A protein surface built largely from loops poses an awkward chemical problem. Glycines and alanines offer little to grip, while exposed backbone groups and polar side chains already have a good partner in water, so a binder must replace the hydrogen bonds it displaces. Such was the site on the target here, a phospholipase D-like protein from Exiguobacterium. All structures and binding effects described below were predicted by computer, and none was measured in a laboratory.

The target sequence, possibly a single domain of the protein, was: MVLKSRITESESSIVLSVAAGQTIHLIEKCFVHAHPISNGYNYTPTKYITFRQANGGVMNKIYNIDRTFPIEMKSWEKEINQFDIPENIKKELTMYITSRYKDFDFDKAPKYKFYLLRLLCELPNNPHPPSNNAGGWYYDLKDLKESTGVVNTIKKSK

The starting design was a 65-residue minibinder: MSLREEFLRNPKRFLEEAGLPPPEGEFSPEEVRRVAEALGPDSPAGRLFLRAMEDDDLYDSLFRN

A model of the two together, with the target as the first chain:
């Protein structure tokens, strides 16, 4: 009986949602996300992440979080070269960092936490919150997939 | 000096002096509306504030130290 394993998997799957109204294009291009390692970013670990876009917080894709690691920004190039990761991933990280420096700083902390992403699925149903805001929010994967519009969080980070 | 530049110098203090102190957590929808109205939702400062409600990096730049 295989049906119970799918129901259990779906019910336990929690998705971290972060507001990325200005960075979404880099995330989608590079499959990388980053935030400062600081008190404002103490997220509950999750297997999945999604991004609230500008103009209402639409979440149209869910990603697997394949890896996370801290990078010391003053020496990011040396640190990336030392990582035991594929060359194409090093190129994506480099592209993300150099492009982000053009539009943003990496000056909110000495270290940033980087997320290596892999597309899990697209959400053509365009789920979105009743009202968007900054912050780390958590959704049930099934709620995101099954919504036809407005979706409610399970909880929000503090 | 423009309203945007006054706001950007110290967003938290600017709002406190305007009688709209930022909450410890996220702004409620009503608080967002009040701040946007006070800054002017179509003004450079109001648009910047509203964009910060949609982007964690911008929010952090304005309201976290």
């Amino acid at each position: 009986m295989v049906l119970k394993s799918r129901i259990t998997e779906s019910e336990s799957s929690i998705v971290l949602s972060v507001a990325a109204g200005q960075t979404i294009h880099l995330i989608e291009k590079c499959f990388v996300h980053a935030h400062p390692i600081s008190n404002g970013y103490n997220y509950t670990p999750t297997k999945y992440i999604t991004f609230r876009q500008a103009n209402g917080g639409v979440m149209n894709k869910i990603y697997n979080i394949d890896r996370t690691f801290p990078i010391e920004m003053k020496s990011w190039e040396k640190e990336i070269n030392q990582f035991d990761i594929p060359e194409n991933i090093k190129k994506e990280l480099t592209m993300y960092i150099t492009s982000r420096y053009k539009d943003f700083d990496f000056d909110k902390a000495p270290k940033y936490k980087f997320y290596l992403l892999r597309l899990l699925c697209e959400l053509p149903n365009n789920p979105h919150p009743p009202s968007n805001n900054a912050g780390g929010w958590y959704y049930d994967l099934k709620d995101l997939k099954e919504s036809t519009g407005v979706v409610n969080t399970i909880k929000k980070s503090k | 000096m423009s309203l945007r530049e006054e706001f950007l110098r110290n967003p938290k203090r600017f709002l406190e002096e305007a009688g709209l102190p930022p909450p410890e957590g996220e702004f409620s929808p009503e608080e967002v509306r009040r701040v946007a109205e006070a800054l002017g939702p179509d003004s450079p400062a109001g648009r910047l504030f509203l964009r910060a409600m949609e982007d964690d990096d911008l929010y952090d730049s304005l309201f976290r130290n």

Most of the starting interface ran from binder Met53 to Asp60, across the end of helix 4, a short loop and helix 5. Binder Glu26 and Phe27 formed a separate patch beside target Asn133. Each candidate was made from the best design so far, called the reference, and compared with it.

The first candidate combined F27D, D55E and S61N. Binder Phe27 had made a backbone hydrogen bond to target Asn133, Asp55 in the short loop had bonded to the backbone of target Gly21 and Gln22, and Ser61 in helix 5 had grazed target Lys108. The candidate was predicted to bind far more weakly and was dropped. No reliable bound structure emerged, so the loss could not be traced to a particular contact.

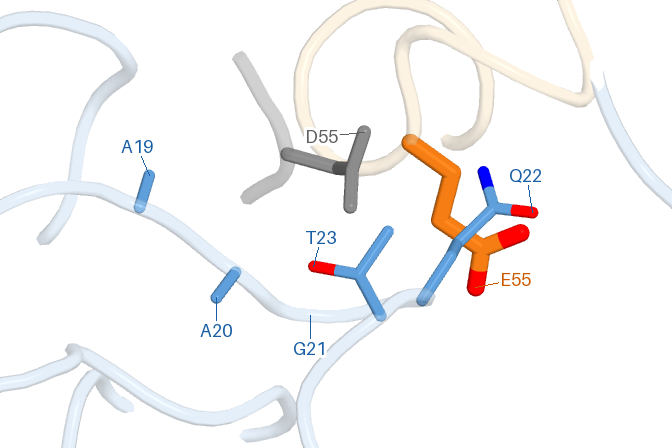
D55E overlaid on the reference pose, with the old side chain in gray, the new one in orange and target residues Ala19 to Thr23 in blue. Here and below, any dashes link polar atoms that lie close in one sampled model; the discussion ignores those that don't recur across predictions.

D55S changed only the loop aspartate, which had rested against target Gln22 as well as bonding to the backbone there. This substitution was predicted to boost binding greatly, and it entered the reference. Ser55 gave up those hydrogen bonds and nestled against target Gly21 and Gln22. Meanwhile, binder Glu54 gained a bond to the backbone of target Gly56, and binder Asp57 now touched and hydrogen-bonded to target Thr23. A small, neutral residue within this run of acids may have let its neighbours settle more favorably.

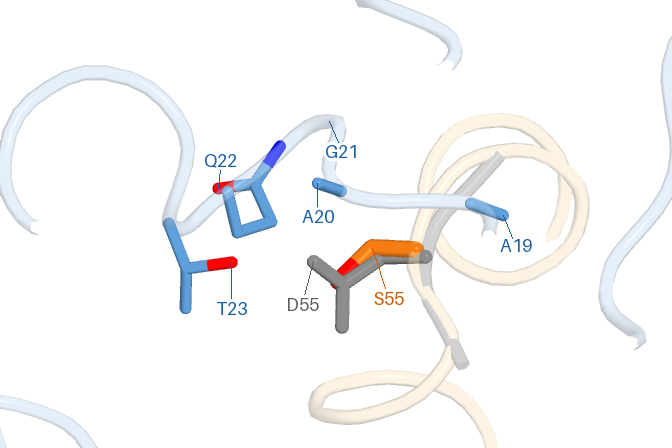
D55S beside target Ala19, Ala20, Gly21, Gln22 and Thr23.

Next came E26G, L39V and M53L. The binder's loop residue Glu26 had formed a salt bridge with target Lys156, Leu39 in helix 3 had made no lasting contact, and Met53 had bonded backbone to backbone with target Ala134. Predicted binding was about the same, and the reference stayed. Leu53 kept the backbone bond, which did not involve the side chain. The salt bridge and Phe27's bond disappeared, but binder Pro29 reached target Asn133 and binder Arg33 bonded to Asn132 and Asn133, perhaps in compensation.

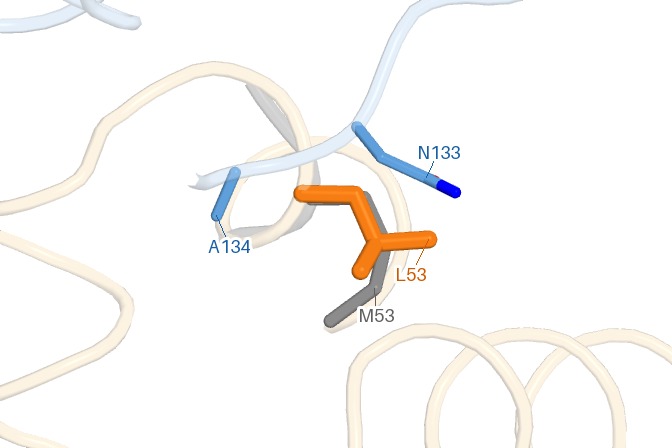
M53L next to target Asn133 and Ala134.

F27L, D56L and D60M altered the loop contact with target Asn133 and two acids in helix 5. Binder Asp56 had hydrogen-bonded to the backbone of target Ala19 and Gly135, while Asp60 had bonded to target Tyr41 and lain against it and Lys108. Together the substitutions were predicted to diminish binding severely, and they were discarded. The binder could not be placed with confidence. Losing the carboxylates was a plausible cause, since hydrophobic side chains cannot replace their hydrogen bonds.

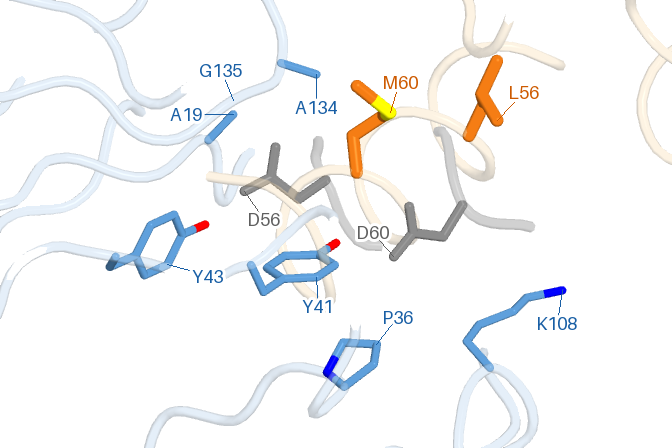
D56L and D60M overlaid on the reference pose, near target Ala19, Tyr41, Lys108 and Gly135.

Another candidate carried E54N, S61T and R64L. Binder Glu54 had bonded to the backbone of target Gly21, Asn55 and Gly56, Ser61 had leaned on target Phe104, and Arg64, in the tail, had made a backbone hydrogen bond to target Lys108. Much weaker binding was predicted, leaving the reference in place. Asparagine, shorter than glutamate and uncharged, may have failed to reach the target loop, but there was no dependable structure to separate that from the other changes.

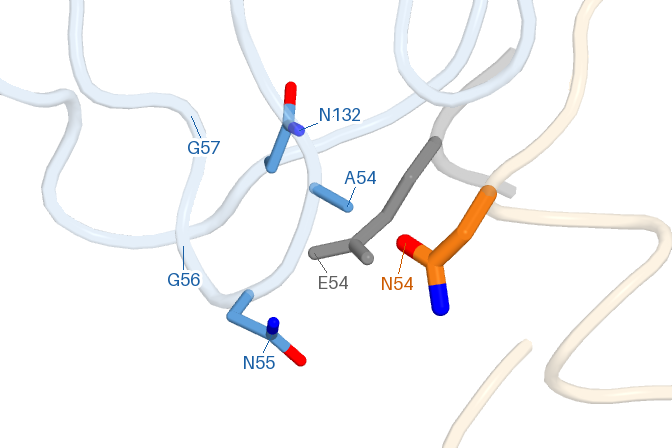
E54N overlaid on the reference pose, with target Ala54, Asn55, Gly56, Gly57 and Asn132.

D56Y replaced just the aspartate that had sat against target Ala19 and bonded to its backbone and that of Gly135. This candidate was predicted to bind far more weakly and was set aside. It yielded no convincing complex. A compact carboxylate is well suited to accepting bonds from backbone NH groups, and a bulky tyrosine probably could neither fit between these target segments nor bridge them.

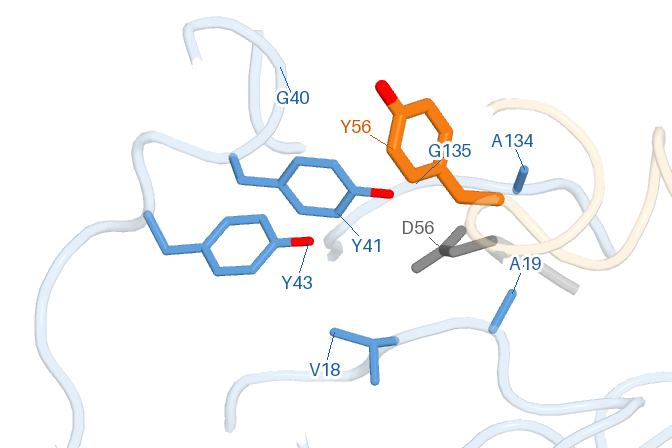
D56Y overlaid on the reference pose, among target Ala19, Tyr41, Tyr43, Ala134 and Gly135.

S61D and R64I changed the binder residues that had met target Phe104 and Lys108, respectively. The pair was predicted to diminish binding sharply and was not kept. The bound arrangement was uncertain. A charge beside the phenylalanine ring could have been costly, as could a branched hydrophobic residue in the tail.

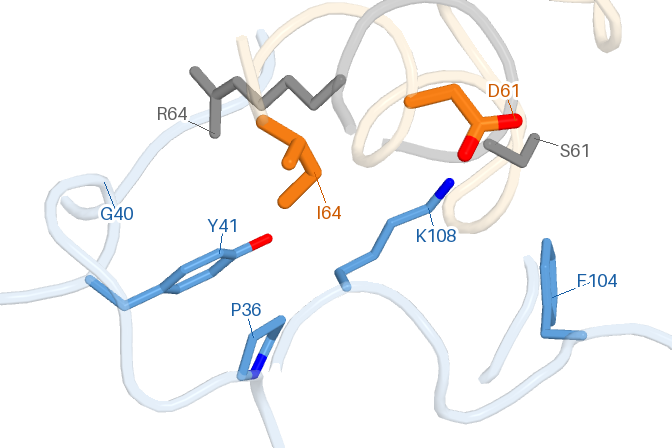
S61D and R64I overlaid on the reference pose, near target Tyr41, Phe104 and Lys108.

R51A trimmed an arginine in helix 4 that had only brushed target Gln22. It left predicted binding essentially unchanged and was not adopted. Ala51 still brushed Gln22, and binder Glu54 gained a hydrogen bond and close contact with target Asn132, to no evident benefit. The arginine seemed dispensable at this edge of the interface.

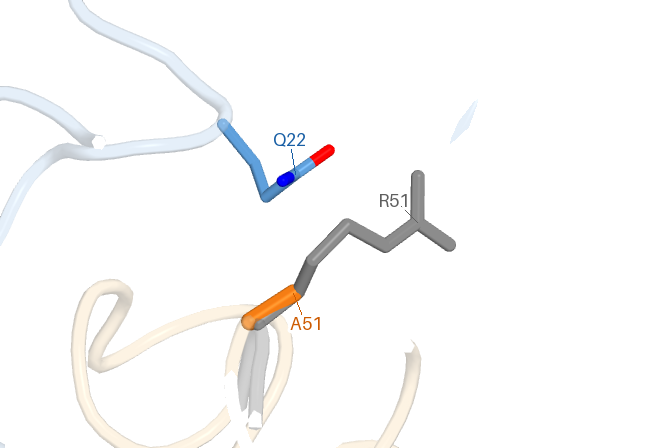
R51A beside target Gln22.

The same R51A substitution near target Gln22 was then combined with N10D and P23E, at binder loop positions with no persistent target contact. This candidate was predicted to bind more tightly, and all three substitutions were carried forward. Neither new acid engaged the target steadily, and binder Glu54 again reached target Asn132. Because R51A alone had produced that contact without a gain, the contacts did not explain the improvement.

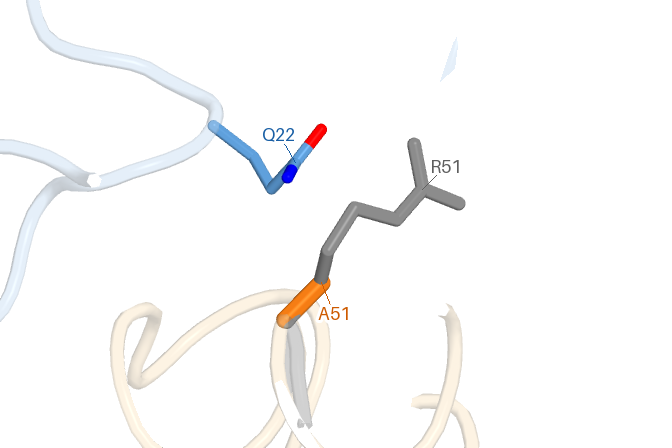
R51A, as part of the triple substitution, beside target Gln22.

F27Y and R64I involved binder residues that had made backbone hydrogen bonds, to target Asn133 and Lys108 respectively. Binding was predicted to be much weaker, so the reference stood. There was no trustworthy structure to inspect. Each candidate that replaced Arg64 with a hydrophobic residue had fared badly, which cast suspicion on that change, although it had never been made alone.

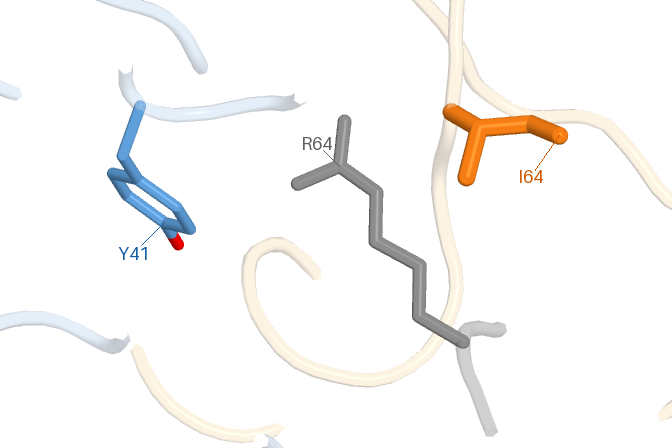
R64I overlaid on the reference pose, near target Tyr41.

S55P put proline in the short loop, where serine had fitted against target Gly21 and Gln22. It was predicted to diminish binding greatly and was rejected. No clear binding mode was found. Proline restricts the backbone and lacks an amide hydrogen, so it may have distorted the turn that positioned binder Glu54 and Asp56.

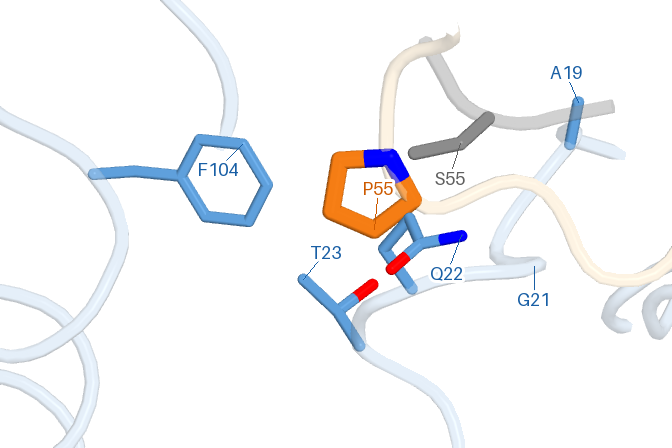
S55P overlaid on the reference pose, with target Ala19, Gly21, Gln22, Thr23 and Phe104.

S55D and S61A replaced the serines that had touched target Gly21 and Gln22 in one case and Phe104 in the other. The candidate was predicted to bind far more weakly and went no further. Asp55 recovered its original hydrogen bonds, and binder Asp56 gained a backbone bond to target Tyr41. However, binder Asp57 lost target Thr23, Glu54 no longer lay against target Asn132, and Ala61 merely grazed target Lys108. Although S61A may have contributed, this mirrored the D55S result and suggested that aspartate's bonds came at its neighbours' expense.

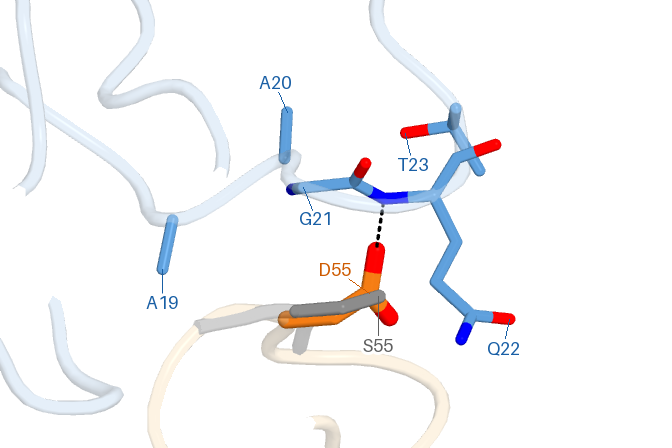
S55D beside target residues Ala19 to Thr23.

Y59A removed an aromatic ring in helix 5 that had rested on target Ala134. The prediction was for much weaker binding, and the tyrosine stayed. Ala59 made no lasting contact with the target. The ring probably supplied useful packing surface at this polar site, across a gap that a methyl group could not span.

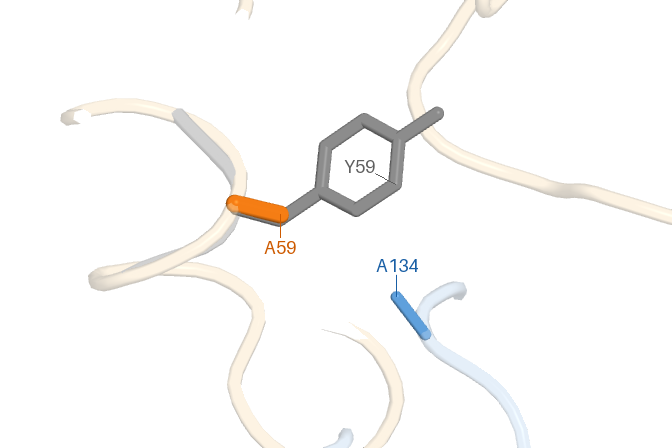
Y59A opposite target Ala134.

D57F, D60Y and S61Y placed aromatic rings along helix 5. Binder Asp57 had formed a salt bridge with target Arg100 and contacted Thr23 and Phe104, Asp60 had engaged target Tyr41 and Lys108, and Ser61 had touched target Phe104. The combination was predicted to diminish binding heavily and was abandoned. It gave no credible complex, and crowding and the loss of the salt bridge were both possible causes.

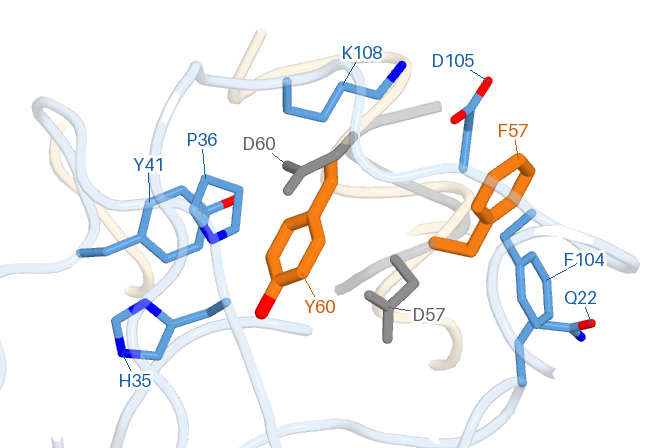
D57F and D60Y with target residues including Gln22, Tyr41, Phe104 and Lys108.

F27L and N65D changed the loop residue bonded to target Asn133 and the binder's terminal residue, which had lightly touched target Lys108. Tighter binding was predicted, and this candidate became the reference. Leu27 kept the backbone bond and Asp65 stayed on the fringe, so the contacts offered no clear explanation, though the added charge may have attracted Lys108. The result also suggested that F27L had not driven the earlier loss with D56L and D60M.

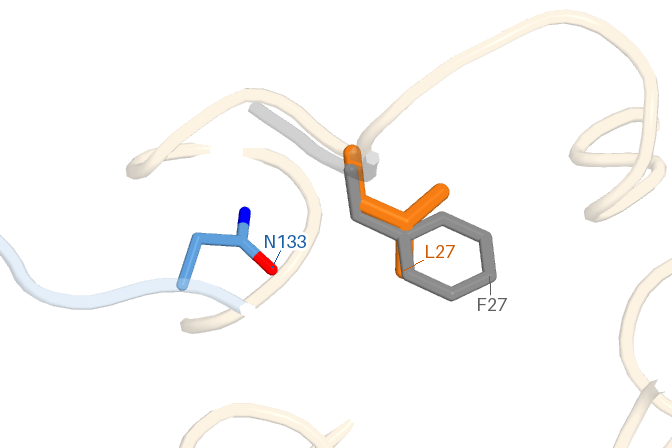
F27L next to target Asn133.

P29I and E54Y replaced a proline in helix 3 that had skimmed target Ser131 and the glutamate that had contacted target Gly21, Ala54, Asn55, Gly56 and Asn132. The candidate was predicted to bind much more weakly, and the reference was retained. Its position on the target was unresolved. As with E54N, the loss of a long, charged hydrogen-bond acceptor was a likely cause, though P29I could have mattered too.

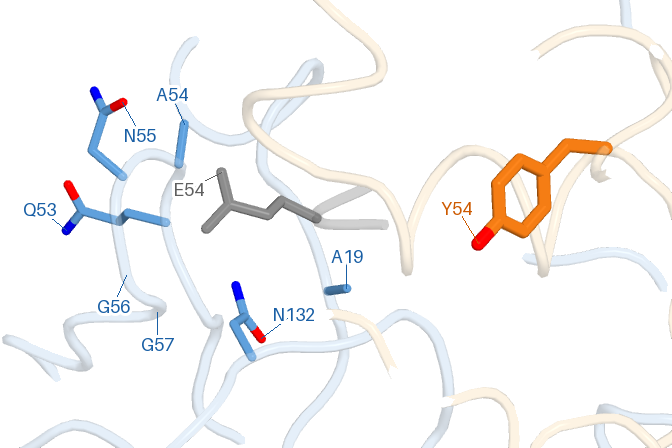
E54Y overlaid on the reference pose, near target Ala54, Asn55, Gly56 and Asn132.

The best design overall carried N10D, P23E, F27L, R51A, D55S and N65D. It was predicted to bind far more tightly than the starting design, with a confidently modelled interface.

Its sequence was: MSLREEFLRDPKRFLEEAGLPPEEGELSPEEVRRVAEALGPDSPAGRLFLAAMESDDLYDSLFRD

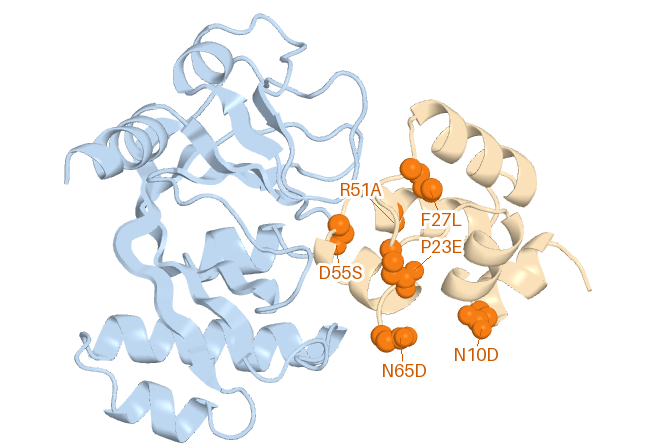
The whole final complex, with the target in pale blue, the binder in pale orange and side chains that differ from the start as orange spheres.

For this target, the predictions favored precisely placed acids between binder positions 54 and 60. A long glutamate at 54 reached the backbone of target Asn55 and Gly56, and a compact aspartate at 56 bridged target Ala19 and Gly135. Aspartate at 57 met target Thr23 and Arg100, and aspartate at 60 met target Tyr41 and Lys108. Among these acids, position 55 did best with a small, neutral serine, and position 59 favored its tyrosine ring over alanine. Single substitutions supported the choices at 55, 56 and 59, whereas the case for the other acids, and for keeping binder Ser61 and Arg64, rested on contacts and combined changes.

Binder positions 27 and 53, which made backbone bonds, tolerated leucine, and position 51 tolerated alanine. The predictions argued against an acid or proline at 55, against bulky or hydrophobic replacements for the interface carboxylates and, less certainly, against a hydrophobic residue at 64.